# Lab notebook: a three-strand face on a tryptophan-marked site

One tryptophan, close to the front of the target chain, is touched by more of the binder than any other target residue at this site. A second tryptophan, further along, marks the opposite side of the interface. Between them run exposed strand edges, greasy patches and a few charged side chains.

The target is the PAN2-PAN3 deadenylation complex catalytic subunit PAN2 N-terminal domain-containing protein from Mucorales, possibly one domain of it. PAN2 belongs to a complex that shortens the poly(A) tails of messenger RNA. Every structure here, and every gain, loss or tie, is a computational estimate, not a measurement.

Target sequence: MESAWTEVQQICDTNPNKVSPVSALCWDPYHELLWVGNDTGRVCSYYGKGLQKYTSFKAHVDQQIRQIRVTERGVISLSPKSVQMRDRQGLVRWNIR

Starting binder, a minibinder: MAEEAEVSMALEILPGRRVERVLFINIPGRPVRVFAREFRPSPEELERADDEAEFERDAEEVLRLLPGRFRIVFRSRRVRRRR

Predicted complex (target, then binder):
């Protein structure tokens, strides 16, 4: 039996006065995570069927996340001004302008 | 009069012909709302599971659950197949 559409989450920026659309998505092939980037430069991950938040960090200040790629060692995010890699806990590994 | 809704989708194709869809809906001035649904497609439907038309239909279905009228703008779509 198929389920109905169910609202599972609402996503707010850490600034409640700003609401930022999702601009990038990437499945994590190494873990059970979905990585989500927004228009203000935040990257978040969610796990499980209920989409529980796992990690959140501001990868690119005031820049749209254009693309996310996941590697075994971490998460790469692309903005108009730079490319950054962080581990899954949010620690920056490298940043290239 | 219709508001603009930006929609992104993550889709996962699971063993046993199960498909999970997650929709991210942004309506200006509102939090991003996230909806999920599991589908059990026929083999024929499974071949079309990641078609843009299916994404558009899903978005329209979800938006009908919300008050108001919306013009849909599609933004991002990501598909994963698991075995």
């Amino acid at each position: 039996m198929e389920s109905a559409w169910t609202e599972v989450q609402q996503i707010c920026d850490t600034n409640p006065n700003k609401v930022s659309p999702v601009s990038a998505l990437c499945w994590d092939p190494y873990h059970e995570l979905l990585w989500v980037g927004n228009d203000t430069g935040r990257v978040c991950s969610y796990y499980g069927k209920g989409l529980q938040k796992y990690t959140s960090f501001k990868a690119h200040v005031d820049q749209q996340i254009r693309q996310i790629r996941v590697t075994e060692r971490g998460v790469i995010s692309l903005s108009p001004k730079s490319v950054q890699m962080r581990d899954r806990q949010g620690l920056v590994r490298w940043n290239i302008r | 009069m219709a508001e603009e809704a930006e929609v992104s989708m993550a889709l996962e194709i699971l063993p046993g012909r199960r498909v999970e869809r997650v929709l991210f809906i942004n309506i200006p001035g509102r939090p991003v709302r996230v909806f999920a649904r599991e589908f059990r497609p026929s083999p024929e439907e499974l071949e079309r599971a990641d078609d843009e038309a299916e994404f558009e239909r899903d978005a329209e279905e979800v938006l009908r659950l919300l008050p108001g009228r919306f013009r849909i703008v599609f933004r991002s779509r990501r598909v994963r197949r698991r075995r």

The two tryptophans are the target's Trp5 and Trp27. In the starting model, binder strand 3 (Val32 to Phe39) pairs with the target's backbone from Ser3 to Ile11. Strand 2 and helix 2 help cover Trp5, while strands 1 and 5 reach Trp27 and Leu25. Codes such as V32W always describe the binder: valine 32 becomes tryptophan. Each mutant is built on the best design so far and compared with it.

## Mutant 1: V32W

Checked V32W in silico; it looks like a binder downgrade. Val32 sits in strand 3, where its backbone pairs with the backbone of the target's Ile11 and its small side chain rests on that same isoleucine. Trp32 has no reliably modelled position, so its new contacts cannot be read. A plausible reason is size: tryptophan is far bulkier than valine. Val32 stays.

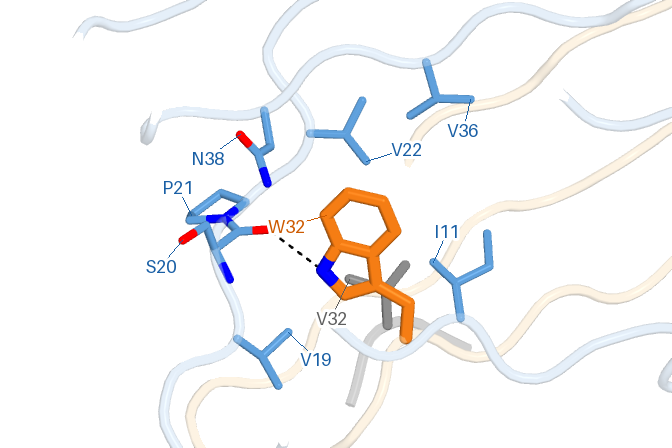
Close-up of V32W, with the old side chain in gray, the new one in orange and target residues including Ile11, Pro21 and Val22 in blue. Only one of the repeated predictions is pictured each time, with dashes for its possible hydrogen bonds; the discussion ignores those that don't recur across predictions.

## Mutant 2: N26F + R33T + E61F

As a result of N26F + R33T + E61F, predicted affinity decreases by a wide margin. In the best design so far, Asn26 on strand 2 lies against the target's Pro21, Arg33 on strand 3 forms a salt bridge with the target's Glu7, and Glu61 on helix 2 hydrogen-bonds to the target's Trp5. None of the three replacements is placed with confidence. Threonine cannot carry arginine's charge to Glu7, which may contribute, but the three mutations are not separated. All are dropped.

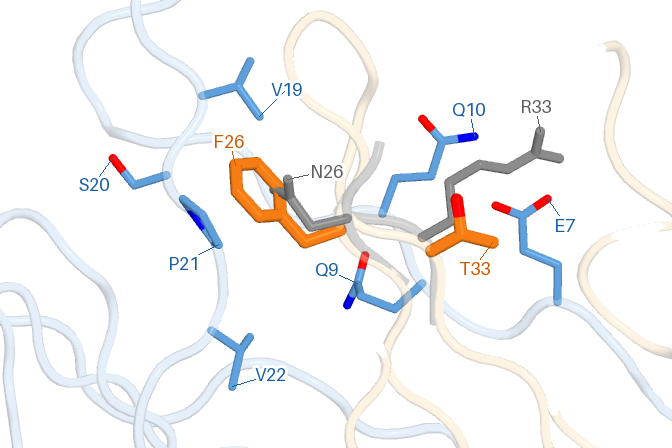
Close-up of N26F and R33T, with the mutant laid onto the earlier design's pose and target residues including Glu7, Gln10 and Pro21 drawn.

## Mutant 3: E20R

Annotation for the binder: E20R is predicted to make it bind the target better. Glu20, on strand 2, starts with a salt bridge to the target's Lys49. Arg20 gives that up, and its side chain instead hydrogen-bonds to the backbone of the target's Gly48 while still lying along Lys49. Swapping an attractive charge pair for two like charges sounds unhelpful, yet arginine's long, hydrogen-bonding side chain may make up for it. Arg20 is carried forward.

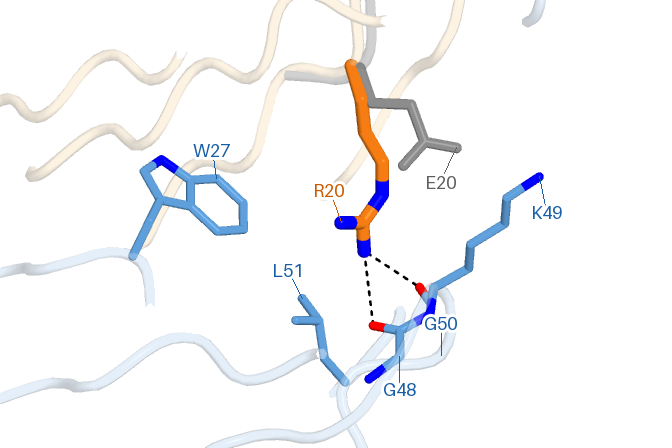
Close-up of E20R, with target residues including Trp27, Gly48 and Lys49 drawn.

## Mutant 4: E12K + R80K

Checked E12K + R80K in silico; it looks like a wash. Glu12 on strand 1 and Arg80 on strand 5 both rest on the target's Trp27, and Arg80 also hydrogen-bonds to the backbone of Asp28. Lys12 gains a salt bridge with the target's Glu32, whereas Lys80 holds no lasting contact. Elsewhere, Arg20 loses its hydrogen bond to Gly48 and Glu38 its salt bridge with Lys49. The new charge pair may offset some of these losses, but the pair of mutations hides each one's share. Neither is kept.

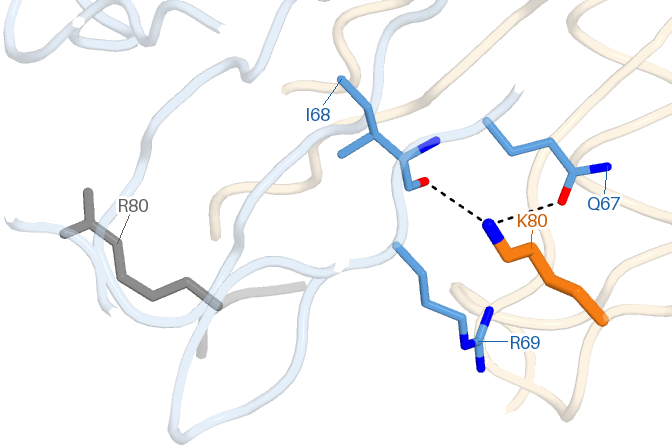
Close-up of R80K, with the old binder laid onto the new pose and the target's Gln67, Ile68 and Arg69 drawn.

## Mutant 5: F35W

As a result of F35W, predicted affinity decreases. Phe35, on strand 3, lies against the target's Trp5, Thr6 and Glu7. Trp35 touches exactly the same three residues and is still aromatic, so the contact pattern does not explain the loss. The larger ring system may fit less comfortably, but that is only a guess. Phe35 stays.

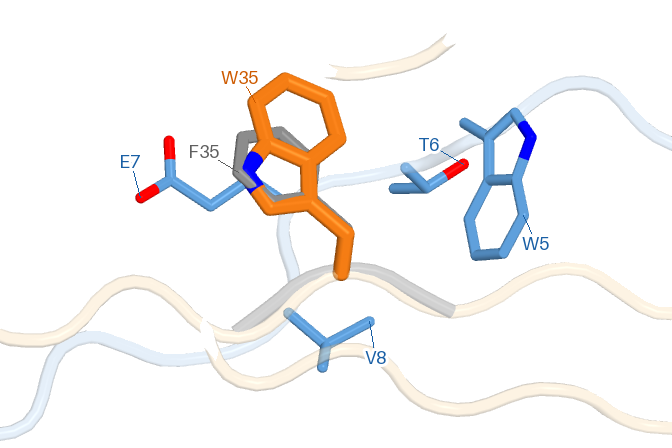
Close-up of F35W, with the target's Trp5, Thr6, Glu7 and Val8 drawn.

## Mutant 6: N26L

Annotation for the binder: N26L is predicted to make it bind the target no differently. Asn26 leans on the target's Pro21. Leu26 moves to a greasier stretch, Val22 to Leu25, and the whole pose shifts with it. Glu12 picks up a salt bridge with the target's Lys49, but Ala10 leaves Leu34 and the backbone of Leu11 loses its hydrogen bond to Trp27. The likely reading is that new hydrophobic contact is paid for by losses nearby. Asn26 stays.

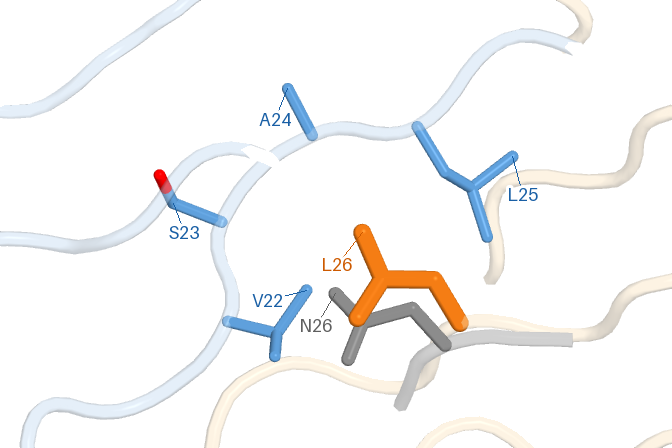
Close-up of N26L, with the old binder laid onto the new pose and the target's Val22, Ser23, Ala24 and Leu25 drawn.

## Mutant 7: F35M + E38G

Checked F35M + E38G in silico; it looks like a binder downgrade. Met35 keeps the neighbors of Phe35, the target's Trp5, Thr6 and Glu7, but has no aromatic ring. At the other end of strand 3, Gly38 keeps the backbone pairing with the target's Ser3 but has no side chain to continue Glu38's salt bridge with Lys49. That missing charge may matter, though the two mutations are tested only together. Both are dropped.

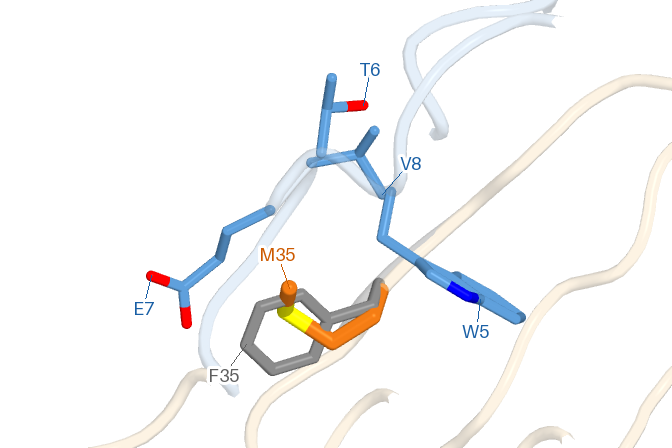
Close-up of F35M, with the target's Trp5, Thr6, Glu7 and Val8 drawn.

## Mutant 8: P31V + V32H + E61D

As a result of P31V + V32H + E61D, predicted affinity decreases. Pro31, in the loop before strand 3, touches the target's Cys12; Val31 does not hold that contact. His32 loses valine's backbone pairing with Ile11 and only grazes residues such as Cys12 and Val22. Asp61 no longer reaches Trp5, perhaps because it is shorter than glutamate. The separate costs are unknown, and none of the three is kept.

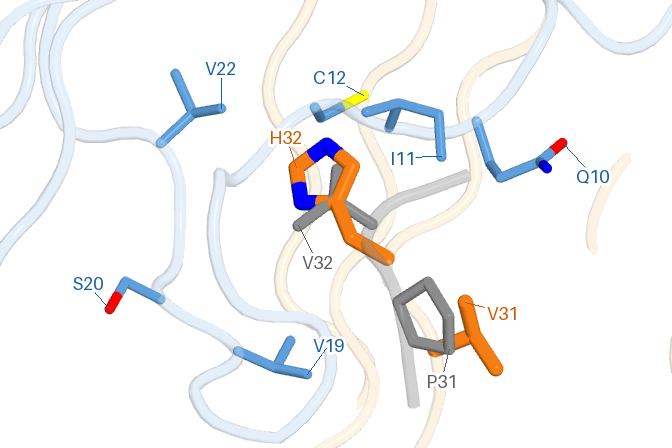
Close-up of V32H and P31V, with target residues including Ile11, Cys12 and Val22 drawn.

## Mutant 9: S8L + R78L + R81K

Annotation for the binder: S8L + R78L + R81K is predicted to make it bind the target better. Ser8, on strand 1, hydrogen-bonds to the backbone of the target's Val22; Leu8 trades this for a broad contact from Val22 to Leu25. Arg78, on strand 5, hydrogen-bonds to the backbone of Leu25 but sits near the like-charged Arg69; Leu78 covers Leu25, Cys26 and Trp27. Residue 81 touches nothing steadily before or after. Greasy side chains plausibly suit this greasy stretch, although Val32 loses its contacts with Ile11. All three mutations are carried forward, with their shares unresolved.

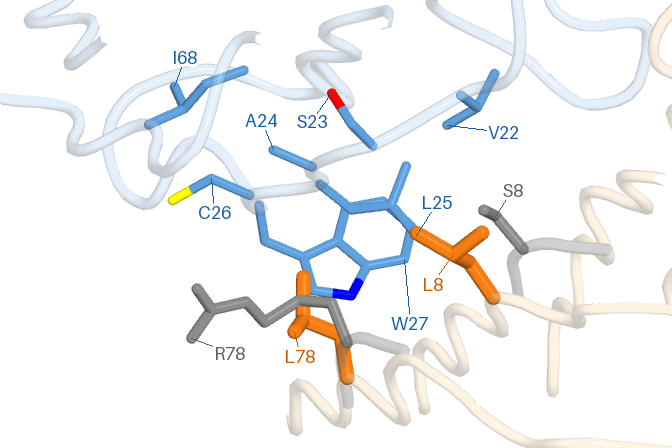
Close-up of R78L and S8L, with target residues including Val22, Leu25 and Trp27 drawn.

## Mutant 10: E38N

Checked E38N in silico; it looks like a large binder downgrade. Glu38 now has only light contact with the target's Glu2, Ser3 and Lys49. Asn38 appears to do more, since its backbone pairs with that of Ser3, and neighboring Arg37 gains a salt bridge with Glu2. The listed contacts therefore do not account for the drop. One possibility is the loss of a negative charge near Lys49. Glu38 stays.

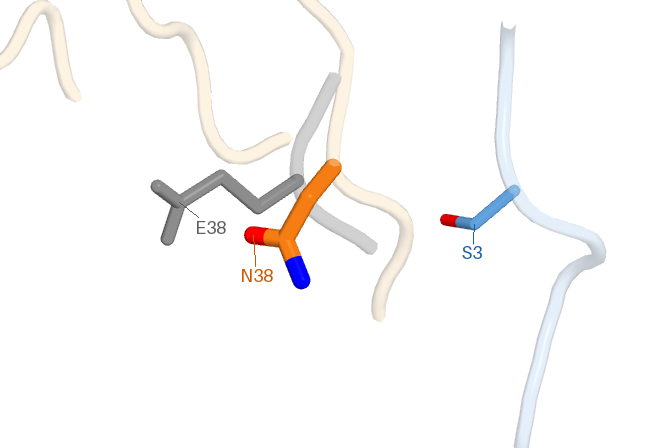
Close-up of E38N, with the old binder laid onto the new pose and the target's Ser3 drawn.

## Mutant 11: V32M

As a result of V32M, predicted affinity decreases. In the best design so far, Val32 rests on the target's Val22. Met32 reaches further, touching Ile11, Val19 and Val22, so more contact does not bring a better prediction. Tryptophan, histidine and methionine are all larger than valine, and a shortage of room at this position would fit all three results. Val32 stays.

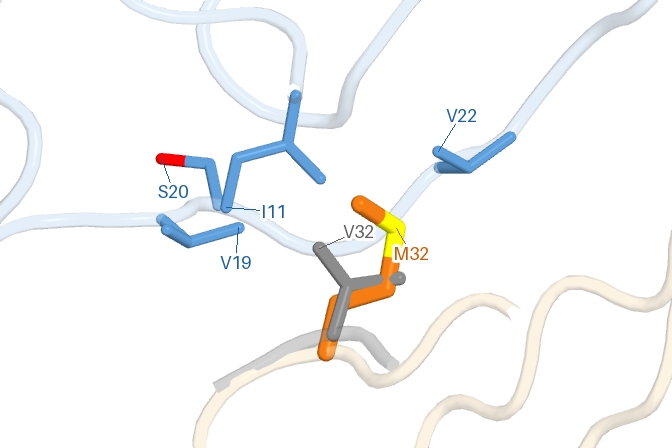
Close-up of V32M, with the target's Ile11, Val19, Ser20 and Val22 drawn.

## Mutant 12: R33N + E38K

Annotation for the binder: R33N + E38K is predicted to make it bind the target much worse. Asn33 replaces arginine's salt bridge to the target's Glu7 with an uncharged hydrogen bond. Lys38 pairs through its backbone with Ser3 but brings a positive charge close to the target's Lys49. Both changes weaken the charge match, a likely reason for the loss, even though Val32 and Val34 gain backbone pairing. Their shares cannot be separated, and neither is kept.

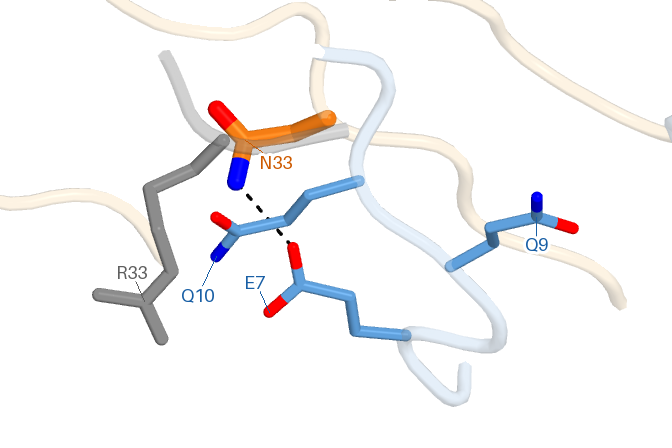
Close-up of R33N, with the target's Glu7, Gln9 and Gln10 drawn.

## Mutant 13: E6V + N26M

Checked E6V + N26M in silico; it looks like a large binder downgrade. Glu6, at the start of strand 1, only brushes the target's Val22. Asn26 does more in the best design so far, touching Pro21 and hydrogen-bonding to the backbone of Val22. Neither Val6 nor Met26 is placed reliably. Methionine cannot replace asparagine's polar side-chain bond, which may be part of the cost, but the mutations are not tested apart. Both are dropped.

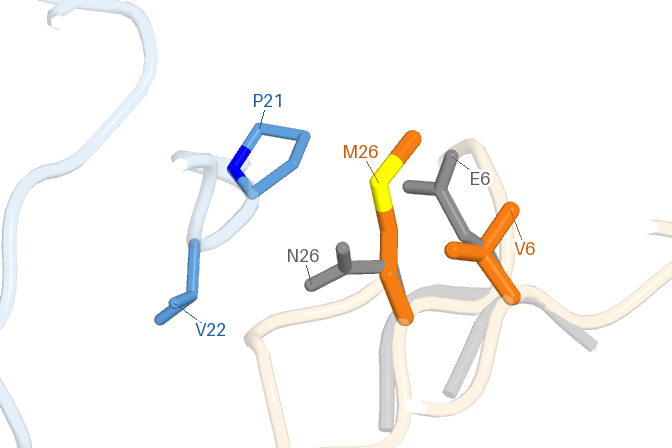
Close-up of N26M and E6V, with the mutant laid onto the earlier design's pose and the target's Pro21 and Val22 drawn.

## Mutant 14: V34L

As a result of V34L, predicted affinity holds. Val34, in the middle of strand 3, pairs through its backbone with the target's Val8 and rests on Val8 and Ile11. Leu34 does the same. The only listed loss is elsewhere, where Phe24 leaves the target's Leu34. Both side chains are greasy and similar in size, which probably explains the tie. Val34 stays.

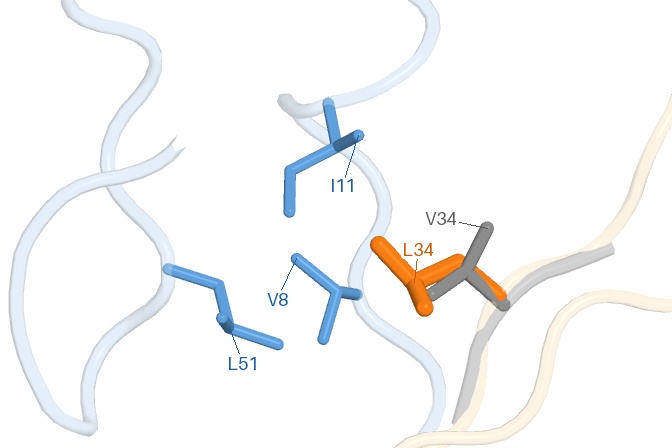
Close-up of V34L, with the target's Val8, Ile11 and Leu51 drawn.

## Mutant 15: E6D + R48E + V79F

Annotation for the binder: E6D + R48E + V79F is predicted to make it bind the target much worse. Asp6 loses the faint touch on the target's Val22. Residue 48, on helix 1, has no steady contact as arginine or glutamate. Phe79, on strand 5, adds only a light brush with Pro29 to the one with Trp27. Some backbone pairing returns in strand 3, while Val22 of the binder leaves the target's Leu51. These contacts do not explain so large a drop. None of the mutations is kept.

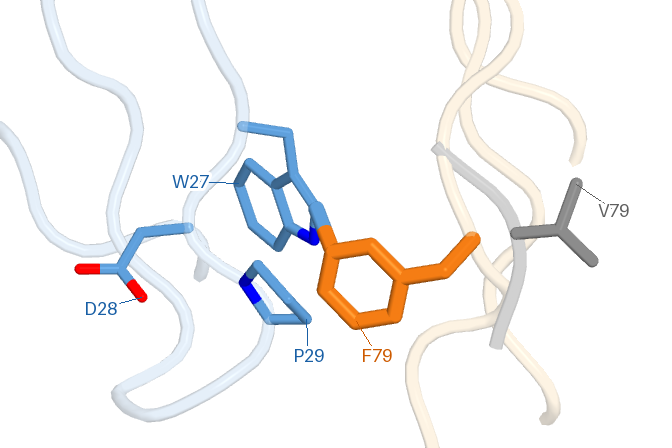
Close-up of V79F, with the old binder laid onto the new pose and the target's Trp27, Asp28 and Pro29 drawn.

## Mutant 16: E12R + L23I

Checked E12R + L23I in silico; it looks like a binder upgrade. Glu12 lies on the target's Trp27. Arg12 stays there and adds side-chain hydrogen bonds to the backbone of Asp28 and His31. On strand 2, Ile23 covers Trp5 as Leu23 does. Arginine's added hydrogen bonds are the likelier source of the gain, but the two mutations are never separated. It comes despite the loss of Glu61's hydrogen bond to Trp5. Both are carried forward.

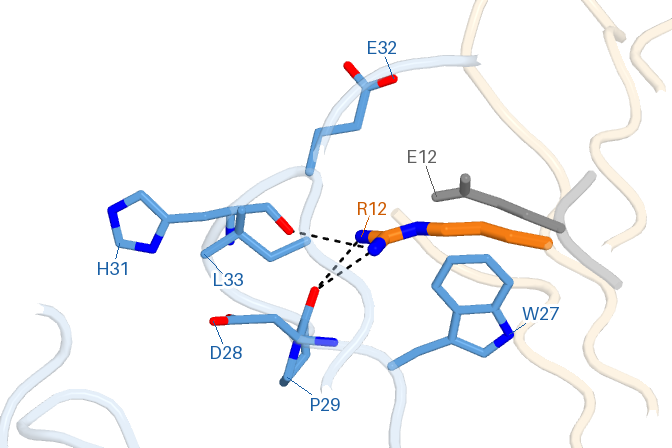
Close-up of E12R, with target residues including Trp27, Asp28, His31 and Glu32 drawn.

## Mutant 17: F39Y

As a result of F39Y, predicted affinity increases. Residue 39, at the end of strand 3, only grazes the target's Ser3, and that is equally true of phenylalanine and tyrosine. The one listed gain is elsewhere: Glu61 recovers its hydrogen bond to the target's Trp5. Tyrosine's added hydroxyl may suit a partly exposed edge, but its own contacts do not show why it helps. Tyr39 is carried forward.

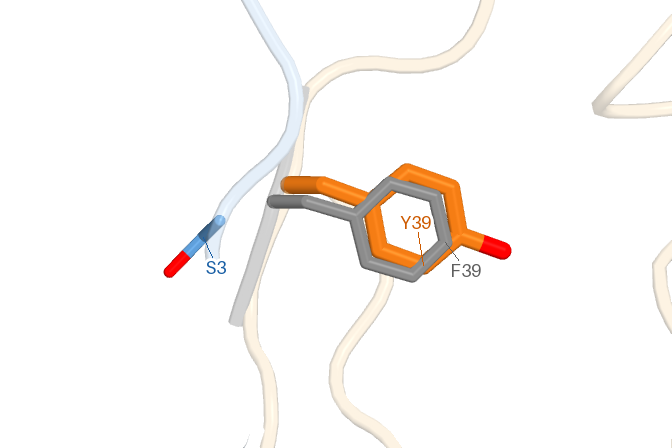
Close-up of F39Y, with the target's Ser3 drawn.

## Mutant 18: R20H + R21F + R30L

Annotation for the binder: R20H + R21F + R30L is predicted to make it bind the target much worse. Arg20 now holds a salt bridge with the target's Glu32 and lies along Gly48 and Lys49. His20 leaves all three for Trp27. Phe21 still covers Trp5, as Arg21 does, and Leu30 loses a slight touch on Val19. The broken charge pair at position 20 is a reasonable suspect, though not an isolated one. All three mutations are dropped.

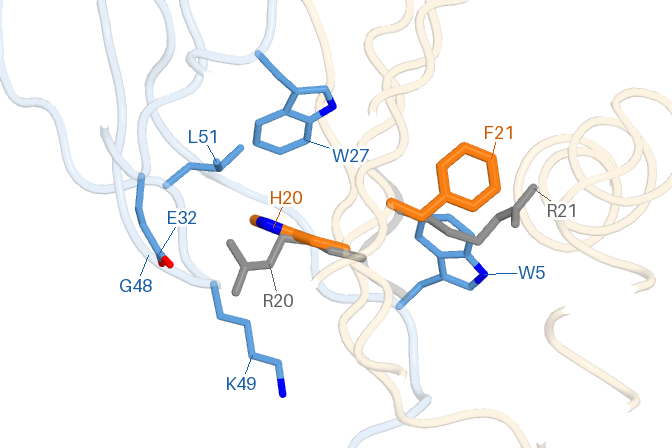
Close-up of R20H and R21F, with target residues including Trp5, Trp27, Glu32 and Lys49 drawn.

## Mutant 19: L11E + L78R

Checked L11E + L78R in silico; it looks like a large binder downgrade. Glu11 keeps the backbone hydrogen bond to the target's Trp27. Arg78 loses leucine's whole contact with Leu25, Cys26 and Trp27. Arg12 gains a salt bridge with Glu32 just as Arg20 loses its own. Putting charge in place of two greasy side chains probably hurts here, but the pair does not show which matters more. Neither is kept.

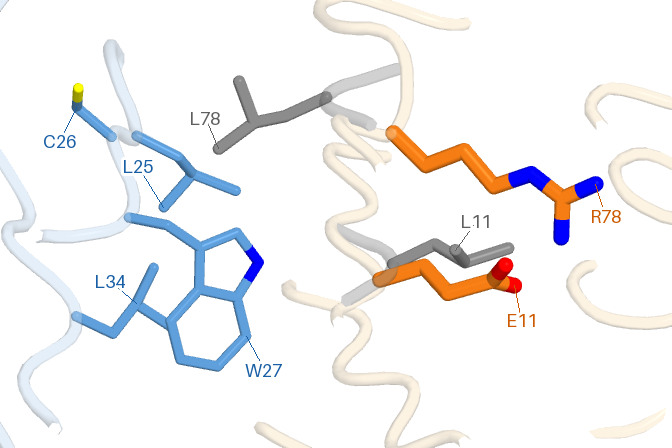
Close-up of L78R and L11E, with the target's Leu25, Cys26, Trp27 and Leu34 drawn.

## The design at the end

The best design overall is the F39Y mutant, which carries S8L, E12R, E20R, L23I, F39Y, R78L and R81K. It is predicted to bind far better than the starting design.

Final binder: MAEEAEVLMALRILPGRRVRRVIFINIPGRPVRVFAREYRPSPEELERADDEAEFERDAEEVLRLLPGRFRIVFRSRLVRKRR

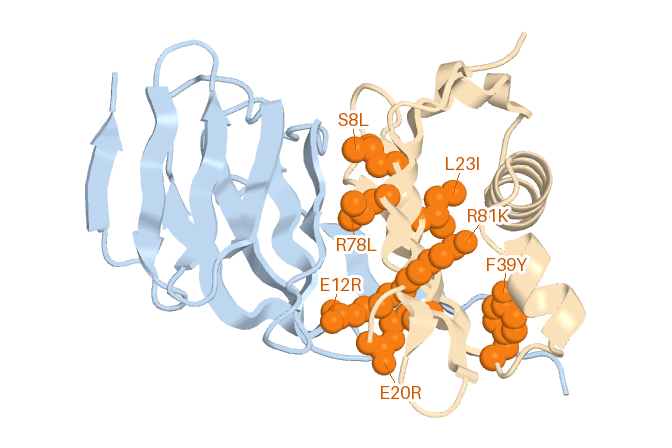
The whole final complex, with the target in pale blue, the binder in pale orange and the side chains that differ from the start as orange spheres.

## What this target wants from a binder

The predictions favor a greasy cover over the target's Val22 to Trp27 stretch. Leucine at binder positions 8 and 78 provides it, and returning arginine to 78 accompanies a large predicted loss, though neither position is tested alone.

Around Trp27 and Lys49, they favor long arginines. Arg20 helps by itself. Arg12 helps alongside L23I, while lysine at 12, tested with R80K, only breaks even.

Strand 3 is best left mostly alone. Val32 outperforms every larger replacement tried, though histidine comes with other mutations. Val34 tolerates leucine. Phe35 is preferred to tryptophan, and probably to methionine. Arg33 faces the target's Glu7, and both mutants lacking it fare much worse, always with other changes present. Glu38 deserves particular care: asparagine alone is predicted to be very costly, and glycine and lysine appear only in losing combinations. Tyr39 is favored over phenylalanine, for reasons the contacts leave open.

Asn26 can become leucine without predicted gain or loss; phenylalanine and methionine there appear only in losing combinations. Over Trp5, leucine or isoleucine at position 23 keeps the same contact.

What to avoid, on these predictions, is bulk at position 32, lost negative charge at 38 and charge set against the greasy stretch. Extra contacts alone are a poor guide: V32M and E38N both gain some and still come out worse.